A binder for the DUF5753 domain-containing protein from Actinomycetota faces a mixed chemical problem. The site combines strand edges that offer backbone hydrogen bonds with helices where greasy side chains lie among charged ones.

Target: MIHGLLQTPGYLRALFADSGVETDEETLQLLIKLRQERQRAVTIRTPPLQLTTILGAGVLARQVGSEAVMREQIARLHELNQLGHVDIRVMPWNAGAHAAMHIGAFAILDFPDPDDPAVVYLESHTGARYLEKPDELTEYRKVYELIYRKTIPIEEYR

Starting binder, an 86-residue minibinder: MREPMTSEDARRLARALQRLGELKREEIEELIEFAMKFFDESERAIARELVEVARESGGSLEALRRILRPLFPEAFGTESVRSVAQ

Predicted structure:
């Protein structure tokens, strides 16, 4: 799934439509509005949120909603990637085996206070987990670099 | 103004989100109030409106549960994020 801070309203609406949970239009509009407002962390905030995201090629190939929805979403990714603090990478189909195939989706979160250690965020079907032990942080940082090395910038993909 | 988020704040949110399916409406509203400490004014205004819609039973509690989880981790008052998705 494309990172929530990078999702268009059309992509987000399509995700909700496919979720199997009925949501009334008023609630849906407010959720889209809140998502758009939070995206200002990337587009307007000073200093901006520094965002690097690695997307498997399958994330871009999966048609969420319609072809038109996906074209708009991909165009938005290219636009946002022009920002100096946004780095959108693609793991191409031909990159071979990589650690993310075994470890799954994860994120490394850094906080404004330099004395506040980073945490690793893991999403699972049972909920979110935060890992902050130094050994775990070191391991996930190494894994991230190994995966990143196999990626290409989104502007070079297709 | 939004408060800076610490790793302890993030862990508190993660523990609450881990139990999201078990939380009653009041507990979800408290979770939203806690998370709002890390929102800008405009974000808070929208979040309050969401809570009001949920209180009127016009908004689905289940929809709030399903959307709260990915929303909070992604845009916390963090400085940087490095993510992998497949």
């Amino acid at each position: 799934m494309i990172h929530g801070l990078l999702q268009t309203p059309g992509y987000l609406r399509a995700l909700f439509a496919d979720s199997g949970v009925e949501t009334d239009e008023e609630t849906l509009q407010l959720l889209i509005k809140l998502r758009q407002e939070r995206q200002r962390a990337v587009t307007i905030r000073t200093p901006p949120l520094q965002l690097t995201t690695i997307l498997g090629a399958g994330v871009l190939a999966r048609q969420v909603g319609s072809e038109a929805v996906m074209r708009e979403q991909i165009a938005r990714l290219h636009e946002l990637n022009q920002l100096g603090h946004v780095d959108i990478r693609v793991m191409p189909w031909n990159a071979g085996a990589h650690a993310a195939m075994h470890i799954g989706a994860f994120a490394i979160l850094d906080f404004p206070d330099p004395d506040d250690p980073a945490v690793v965020y893991l999403e699972s079907h049972t909920g979110a987990r935060y890992l902050e032990k130094p050994d775990e942080l070191t391991e996930y940082r190494k894994v991230y670099e190994l995966i990143y090395r196999k990626t290409i910038p989104i502007e070079e993909y297709r | 103004m939004r408060e800076p988020m610490t790793s302890e704040d993030a862990r508190r949110l993660a523990r609450a989100l881990q139990r999201l399916g078990e939380l009653k409406r009041e507990e979800i509203e408290e979770l939203i109030e806690f998370a709002m400490k890390f929102f800008d004014e405009s974000e808070r205004a929208i979040a309050r409106e969401l809570v009001e819609v949920a209180r009127e039973s016009g908004g689905s509690l289940e929809a709030l549960r399903r959307i709260l989880r990915p929303l909070f981790p992604e845009a916390f008052g963090t400085e940087s994020v490095r993510s992998v998705a497949q």

All structures and effects are computed by comparing predicted interfaces, and none is measured. Each variant makes swaps in the template, the best binder so far.

## Variant 1

Glu79Val alters a loop residue lying against target Phe111 and Pro112, and Ala85Met a strand residue backbone-bonded to target Ile54 and Gly56. According to the structural model, the pair leaves binding essentially unaffected, so the template stands. Both keep their backbone bonds, which may explain the tolerance. Methionine also reaches target Met1, His3 and Leu55, without net benefit.

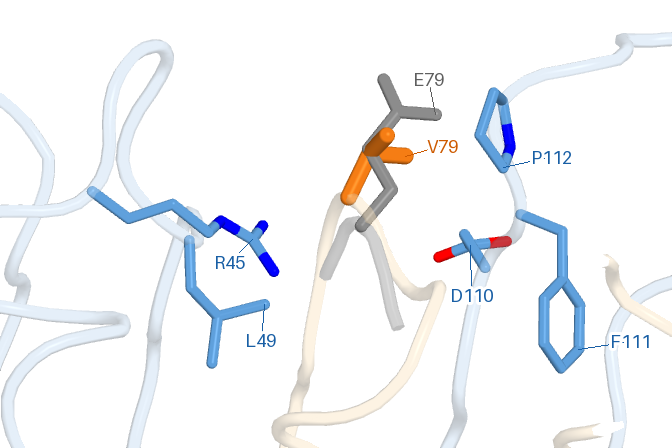
Glu79Val near target Asp110, Phe111 and Pro112, with the old side chain gray, the new one orange and target residues blue. Here and below, any dashes link polar atoms that lie close in one sampled model; the description keeps to bonds found in a majority of the models.

## Variant 2

Arg66Phe replaces a helix 4 residue touching target Val21. Arg82Lys replaces a strand residue that salt-bridges target Asp110 and rests on Ile108 and Tyr144. The predicted effect on binding is negative. Phenylalanine adds target Phe16 and Leu31, but lysine loses the bridge and the Ile108 packing while staying near positive Arg141, a plausible cost.

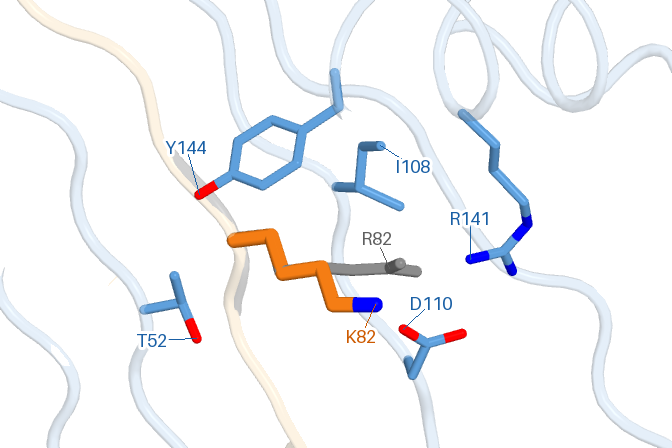
Arg82Lys with target Ile108, Asp110, Arg141 and Tyr144.

## Variant 3

Consider Ser42Glu, Glu43Tyr and Ala63Arg. In helix 3, Ser42 hydrogen-bonds to target Glu37 and Glu43 salt-bridges target Arg38, while Ala63 has no stable partner. The swaps are predicted to worsen binding greatly. The binder shifts, both polar links vanish, and tyrosine meets target Ser19 instead. Placing glutamate near the target's Glu37 may contribute.

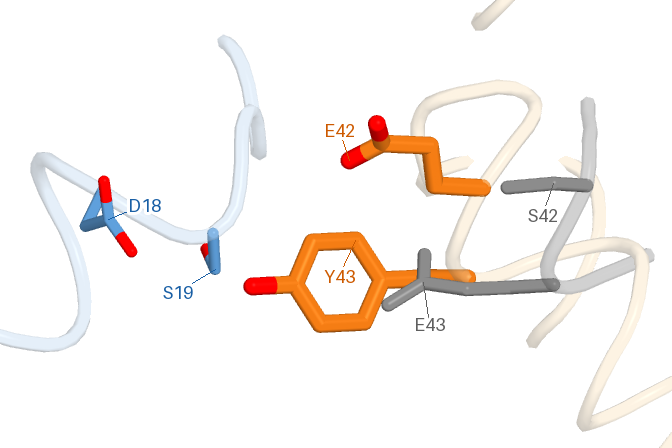
Glu43Tyr and Ser42Glu with target Asp18 and Ser19, the old binder laid onto the new pose.

## Variant 4

Met5Tyr changes a residue grazing target Phe111, and Glu43Gln changes the partner of target Arg38. Ser80Phe replaces a loop serine that hydrogen-bonds to target Asp110 through both side chain and backbone. The model says the interface stays about as strong, and the template is unchanged. Tyrosine finds no lasting contact, and phenylalanine keeps the backbone bond while touching target Gln50 and Leu51. Glutamine lies against target Leu34 and bonds to the Glu37 backbone, perhaps offsetting the lost bridge.

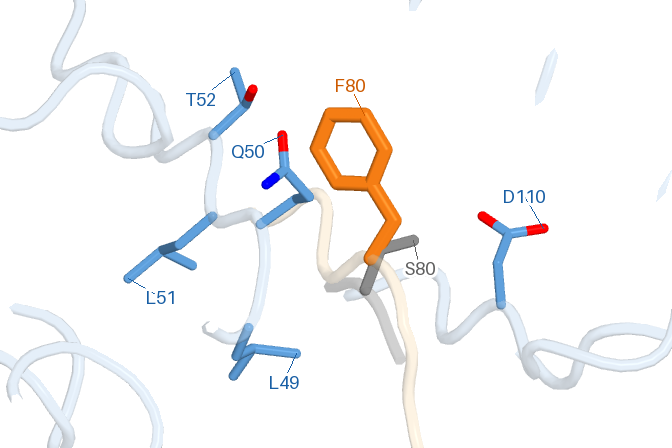
Ser80Phe with target Gln50, Leu51 and Asp110.

## Variant 5

Pro70Phe changes a helix 4 residue with no stable contact. Thr78His replaces one touching target Phe111 and Arg45, and Gln86Ser one bonded to the target's Ala100 backbone. With these applied, predicted binding is enhanced, and all three enter the template.

Phenylalanine settles among target Leu12, Phe16, Leu31, Leu34 and Arg35. Histidine keeps the backbone bond to Arg45 but leaves Phe111, and serine only brushes the target. Burial of the ring in a largely hydrophobic pocket is the likeliest gain, although no swap is tested alone.

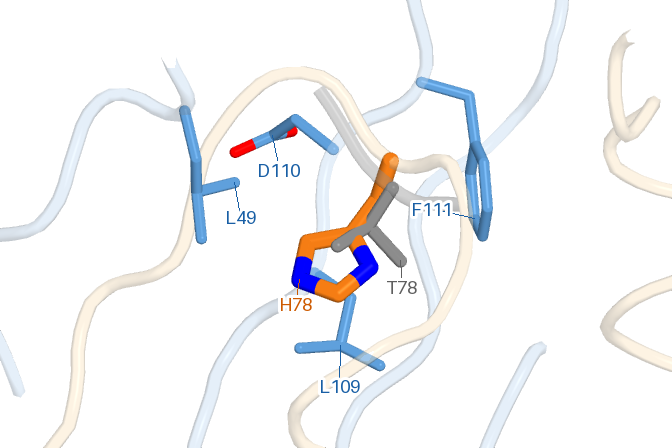
Thr78His with target Leu49, Leu109, Asp110 and Phe111.

## Variant 6

Arg11Glu reverses a helix 1 charge paired with target Glu132. Arg69Gly alters a residue without stable contacts, and Ser80Arg one bonded to target Asp110. According to the model, binding is about the same, so the swaps are not kept. Glutamate touches target Tyr130 and sits near the like-charged Glu132, suggesting that the bridge is dispensable here. Arginine retains the backbone bond at position 80.

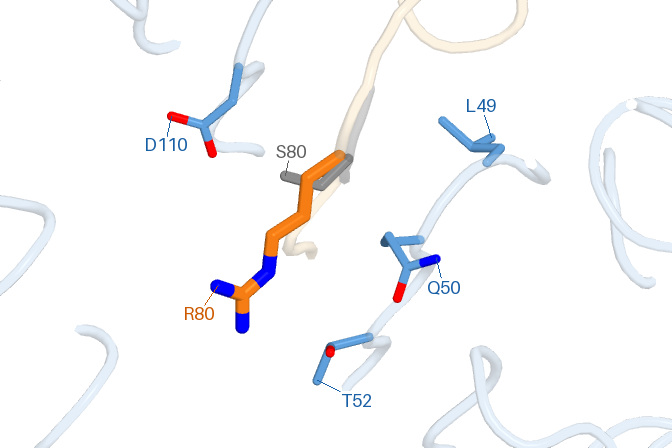
Ser80Arg with target Gln50, Thr52 and Asp110.

## Variant 7

Phe38Tyr and Ala75Tyr alter residues that skim target Arg38. Val84Leu enlarges a strand residue seated against target Ile54, Phe106 and Tyr144. The computed effect on binding is negative. Binder Tyr38 remains peripheral, Tyr75 hydrogen-bonds to target Arg35 and Arg38, and leucine trades Tyr144 for Ala100 and Ile147. These contacts do not clearly explain the loss, though valine generally suits strands better.

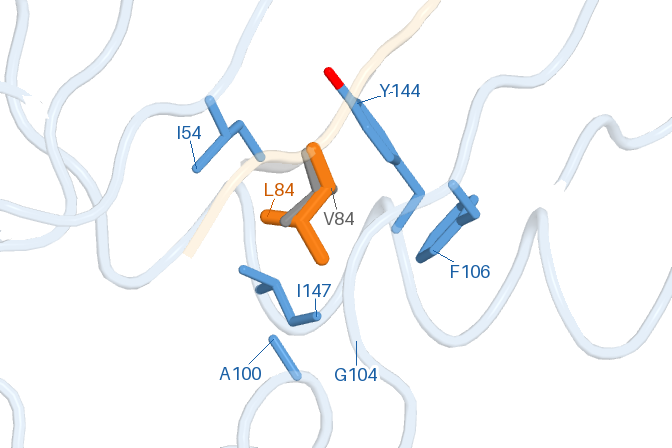
Val84Leu with target Ile54, Ala100, Phe106, Tyr144 and Ile147.

## Variant 8

Consider Leu50Met, Phe70Ile and Ala75Ser. Leu50 in helix 3 rests on target Leu30 and Leu31, Phe70 occupies the hydrophobic pocket, and Ala75 skims target Arg38. The set is expected to worsen binding sharply. Methionine adds target Leu34 and serine bonds to Arg38, but isoleucine retains only Leu31. An underfilled pocket probably accounts for part of the drop.

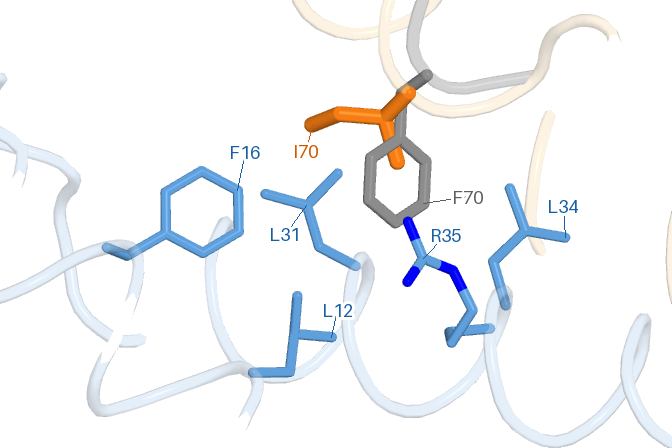
Phe70Ile with target Leu12, Phe16, Leu31, Leu34 and Arg35.

## Variant 9

Arg15Val changes a helix 1 residue with no lasting contact, and Phe70Ala removes the ring from the pocket. The model says this weakens the interface. Valine also lacks a partner, and alanine merely grazes the pocket's rim, so the missing ring is the probable cause.

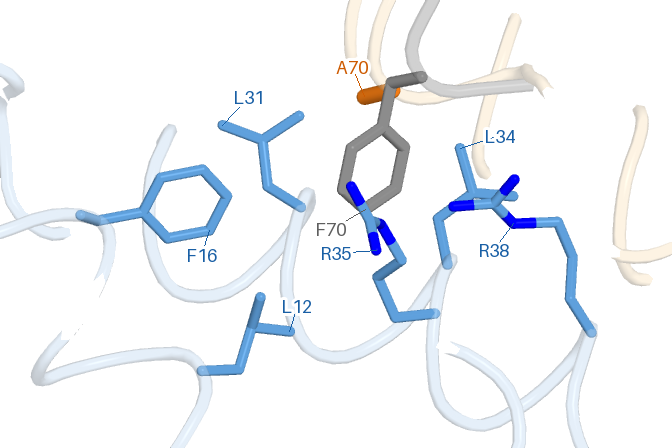
Phe70Ala with target Phe16, Leu31, Leu34 and Arg35.

## Variant 10

Ala14Gly trims a contact with target Tyr130, Glu49Ile replaces a residue on target Leu30 near Glu26, and Ser80Leu alters the partner of target Asp110. With these applied, predicted binding is reduced. Isoleucine keeps Leu30 and leucine keeps the backbone bond. Glycine almost loses Tyr130 and may also loosen helix 1.

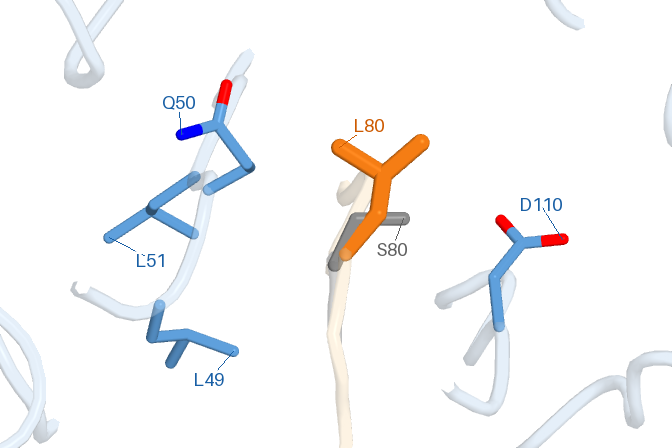
Ser80Leu with target Gln50, Leu51 and Asp110.

## Variant 11

Glu43Ser shortens the partner of target Arg38, Leu50Ile reshapes the contact with target Leu30 and Leu31, and Glu79Gln neutralizes the residue beside target Phe111. According to the model, binding decreases steeply. No reliable binding geometry emerges, so new contacts cannot be assigned. Since position 79 tolerated valine, the helix 3 swaps are the stronger suspects.

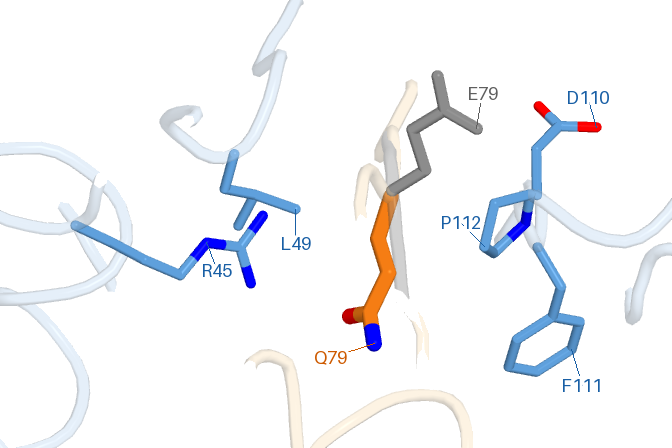
Glu79Gln with target Asp110, Phe111 and Pro112.

## Variant 12

Arg15Pro alters a helix 1 residue without a stable partner, Phe70Ile shrinks the pocket residue, and Glu74Ile replaces one brushing target Leu5 and Arg35. The predicted effect on binding is negative. Ile70 again holds only target Leu31, while Ile74 just grazes target His3. Poor pocket filling is a likely reason, and proline may disturb its helix.

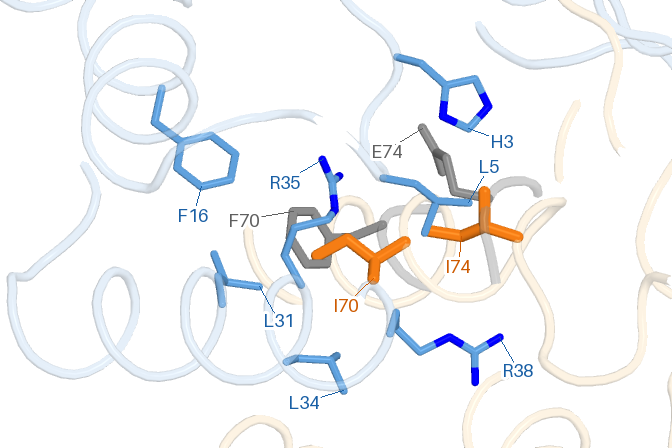
Phe70Ile and Glu74Ile with target His3, Phe16, Leu31, Leu34 and Arg35.

## Variant 13

Consider Gln18Tyr, Glu43Pro and Gly77Ala. Gln18 touches target Ala128, Glu43 lies against target Leu34, Glu37 and Arg38, and Gly77 skims target Pro112. The swaps are predicted to worsen binding severely, and the model cannot place the binder with confidence. Proline cannot form the salt bridge and may distort helix 3, but its share of the loss is unresolved.

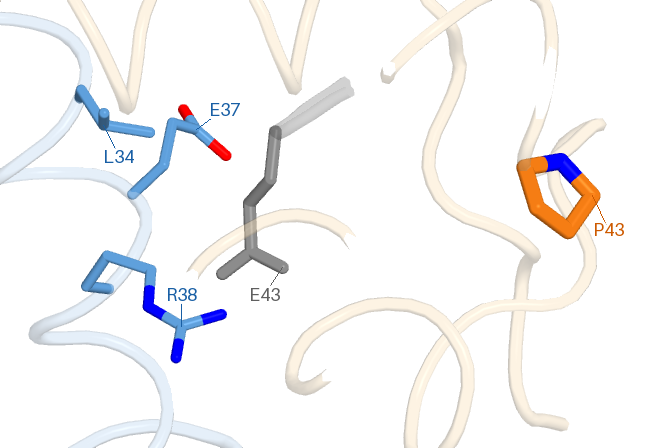
Glu43Pro with target Leu34, Glu37 and Arg38, the variant laid onto the template's pose.

## Variant 14

Leu50Tyr enlarges the residue on target Leu30 and Leu31. Leu71Arg changes one grazing target Leu34, and Ser86Ala one grazing target Ala100. The model says the interface weakens greatly. Alanine changes little, while tyrosine extends to target Thr27 and binder Ile46 loses target Leu30. Arginine lands beside the target's Arg38, so both repulsion and disturbed helix packing may contribute.

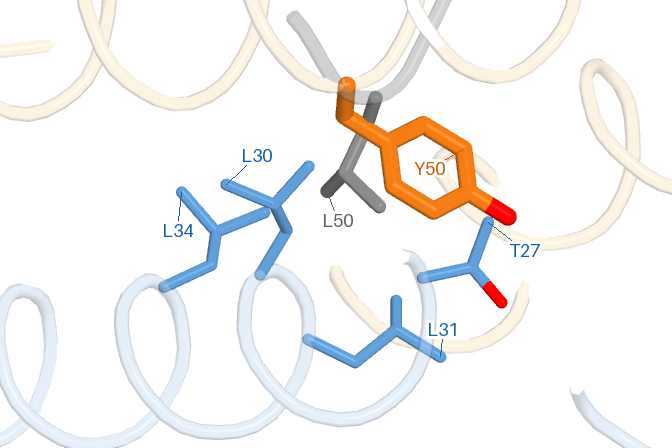
Leu50Tyr with target Thr27, Leu30, Leu31 and Leu34.

## Variant 15

Pro73Arg replaces a helix 4 residue in faint contact with target Tyr121, and Ser80Asn replaces the serine bonded to target Asp110. With both applied, predicted binding is enhanced, and this variant becomes the template. Arginine salt-bridges target Glu123. Asparagine keeps the backbone bond to Asp110 and hydrogen-bonds to the target's Gln50 backbone. Either new polar link could supply the gain.

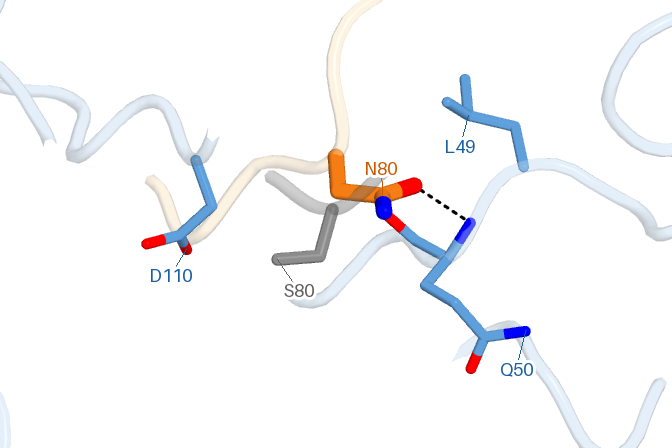
Ser80Asn with target Leu49, Gln50 and Asp110.

## The resulting design

Variant 15 is the best overall, carrying Pro70Phe, Pro73Arg, Thr78His, Ser80Asn and Gln86Ser. Its interface is modelled with confidence, and its predicted binding far exceeds that of the start.

Final binder: MREPMTSEDARRLARALQRLGELKREEIEELIEFAMKFFDESERAIARELVEVARESGGSLEALRRILRFLFREAFGHENVRSVAS

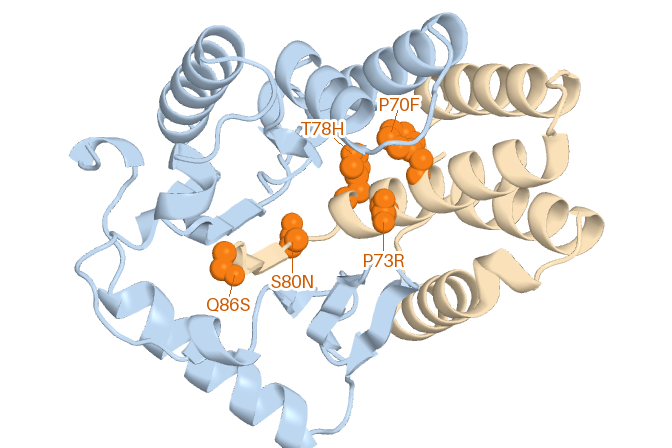
The final complex, with the target pale blue, the binder pale orange and side chains that differ from the start as orange spheres.

## What the predictions favor

Because the swaps come in groups, preferences at single positions are inferences. The predictions favor a binder strand, residues 81 to 85, that pairs its backbone with the target's strands. Within it, Arg82 suits target Asp110, and a compact valine at 84 suits target Ile54, Phe106 and Tyr144. Position 80 accepts varied side chains, with asparagine adding a hydrogen bond.

On the target's helices, the predictions favor a large aromatic at binder position 70, filling the pocket around Phe16, Leu31 and Leu34. They also favor leucine at 50 against target Leu30 and Leu31, and glutamate or glutamine at 43 near target Glu37 and Arg38. Arginine at 73 complements target Glu123.

The swaps to avoid are those that shrink the side chain at 70, replace Leu50, put serine, proline or tyrosine at 43, or bring like charges against target Glu37 or Arg38.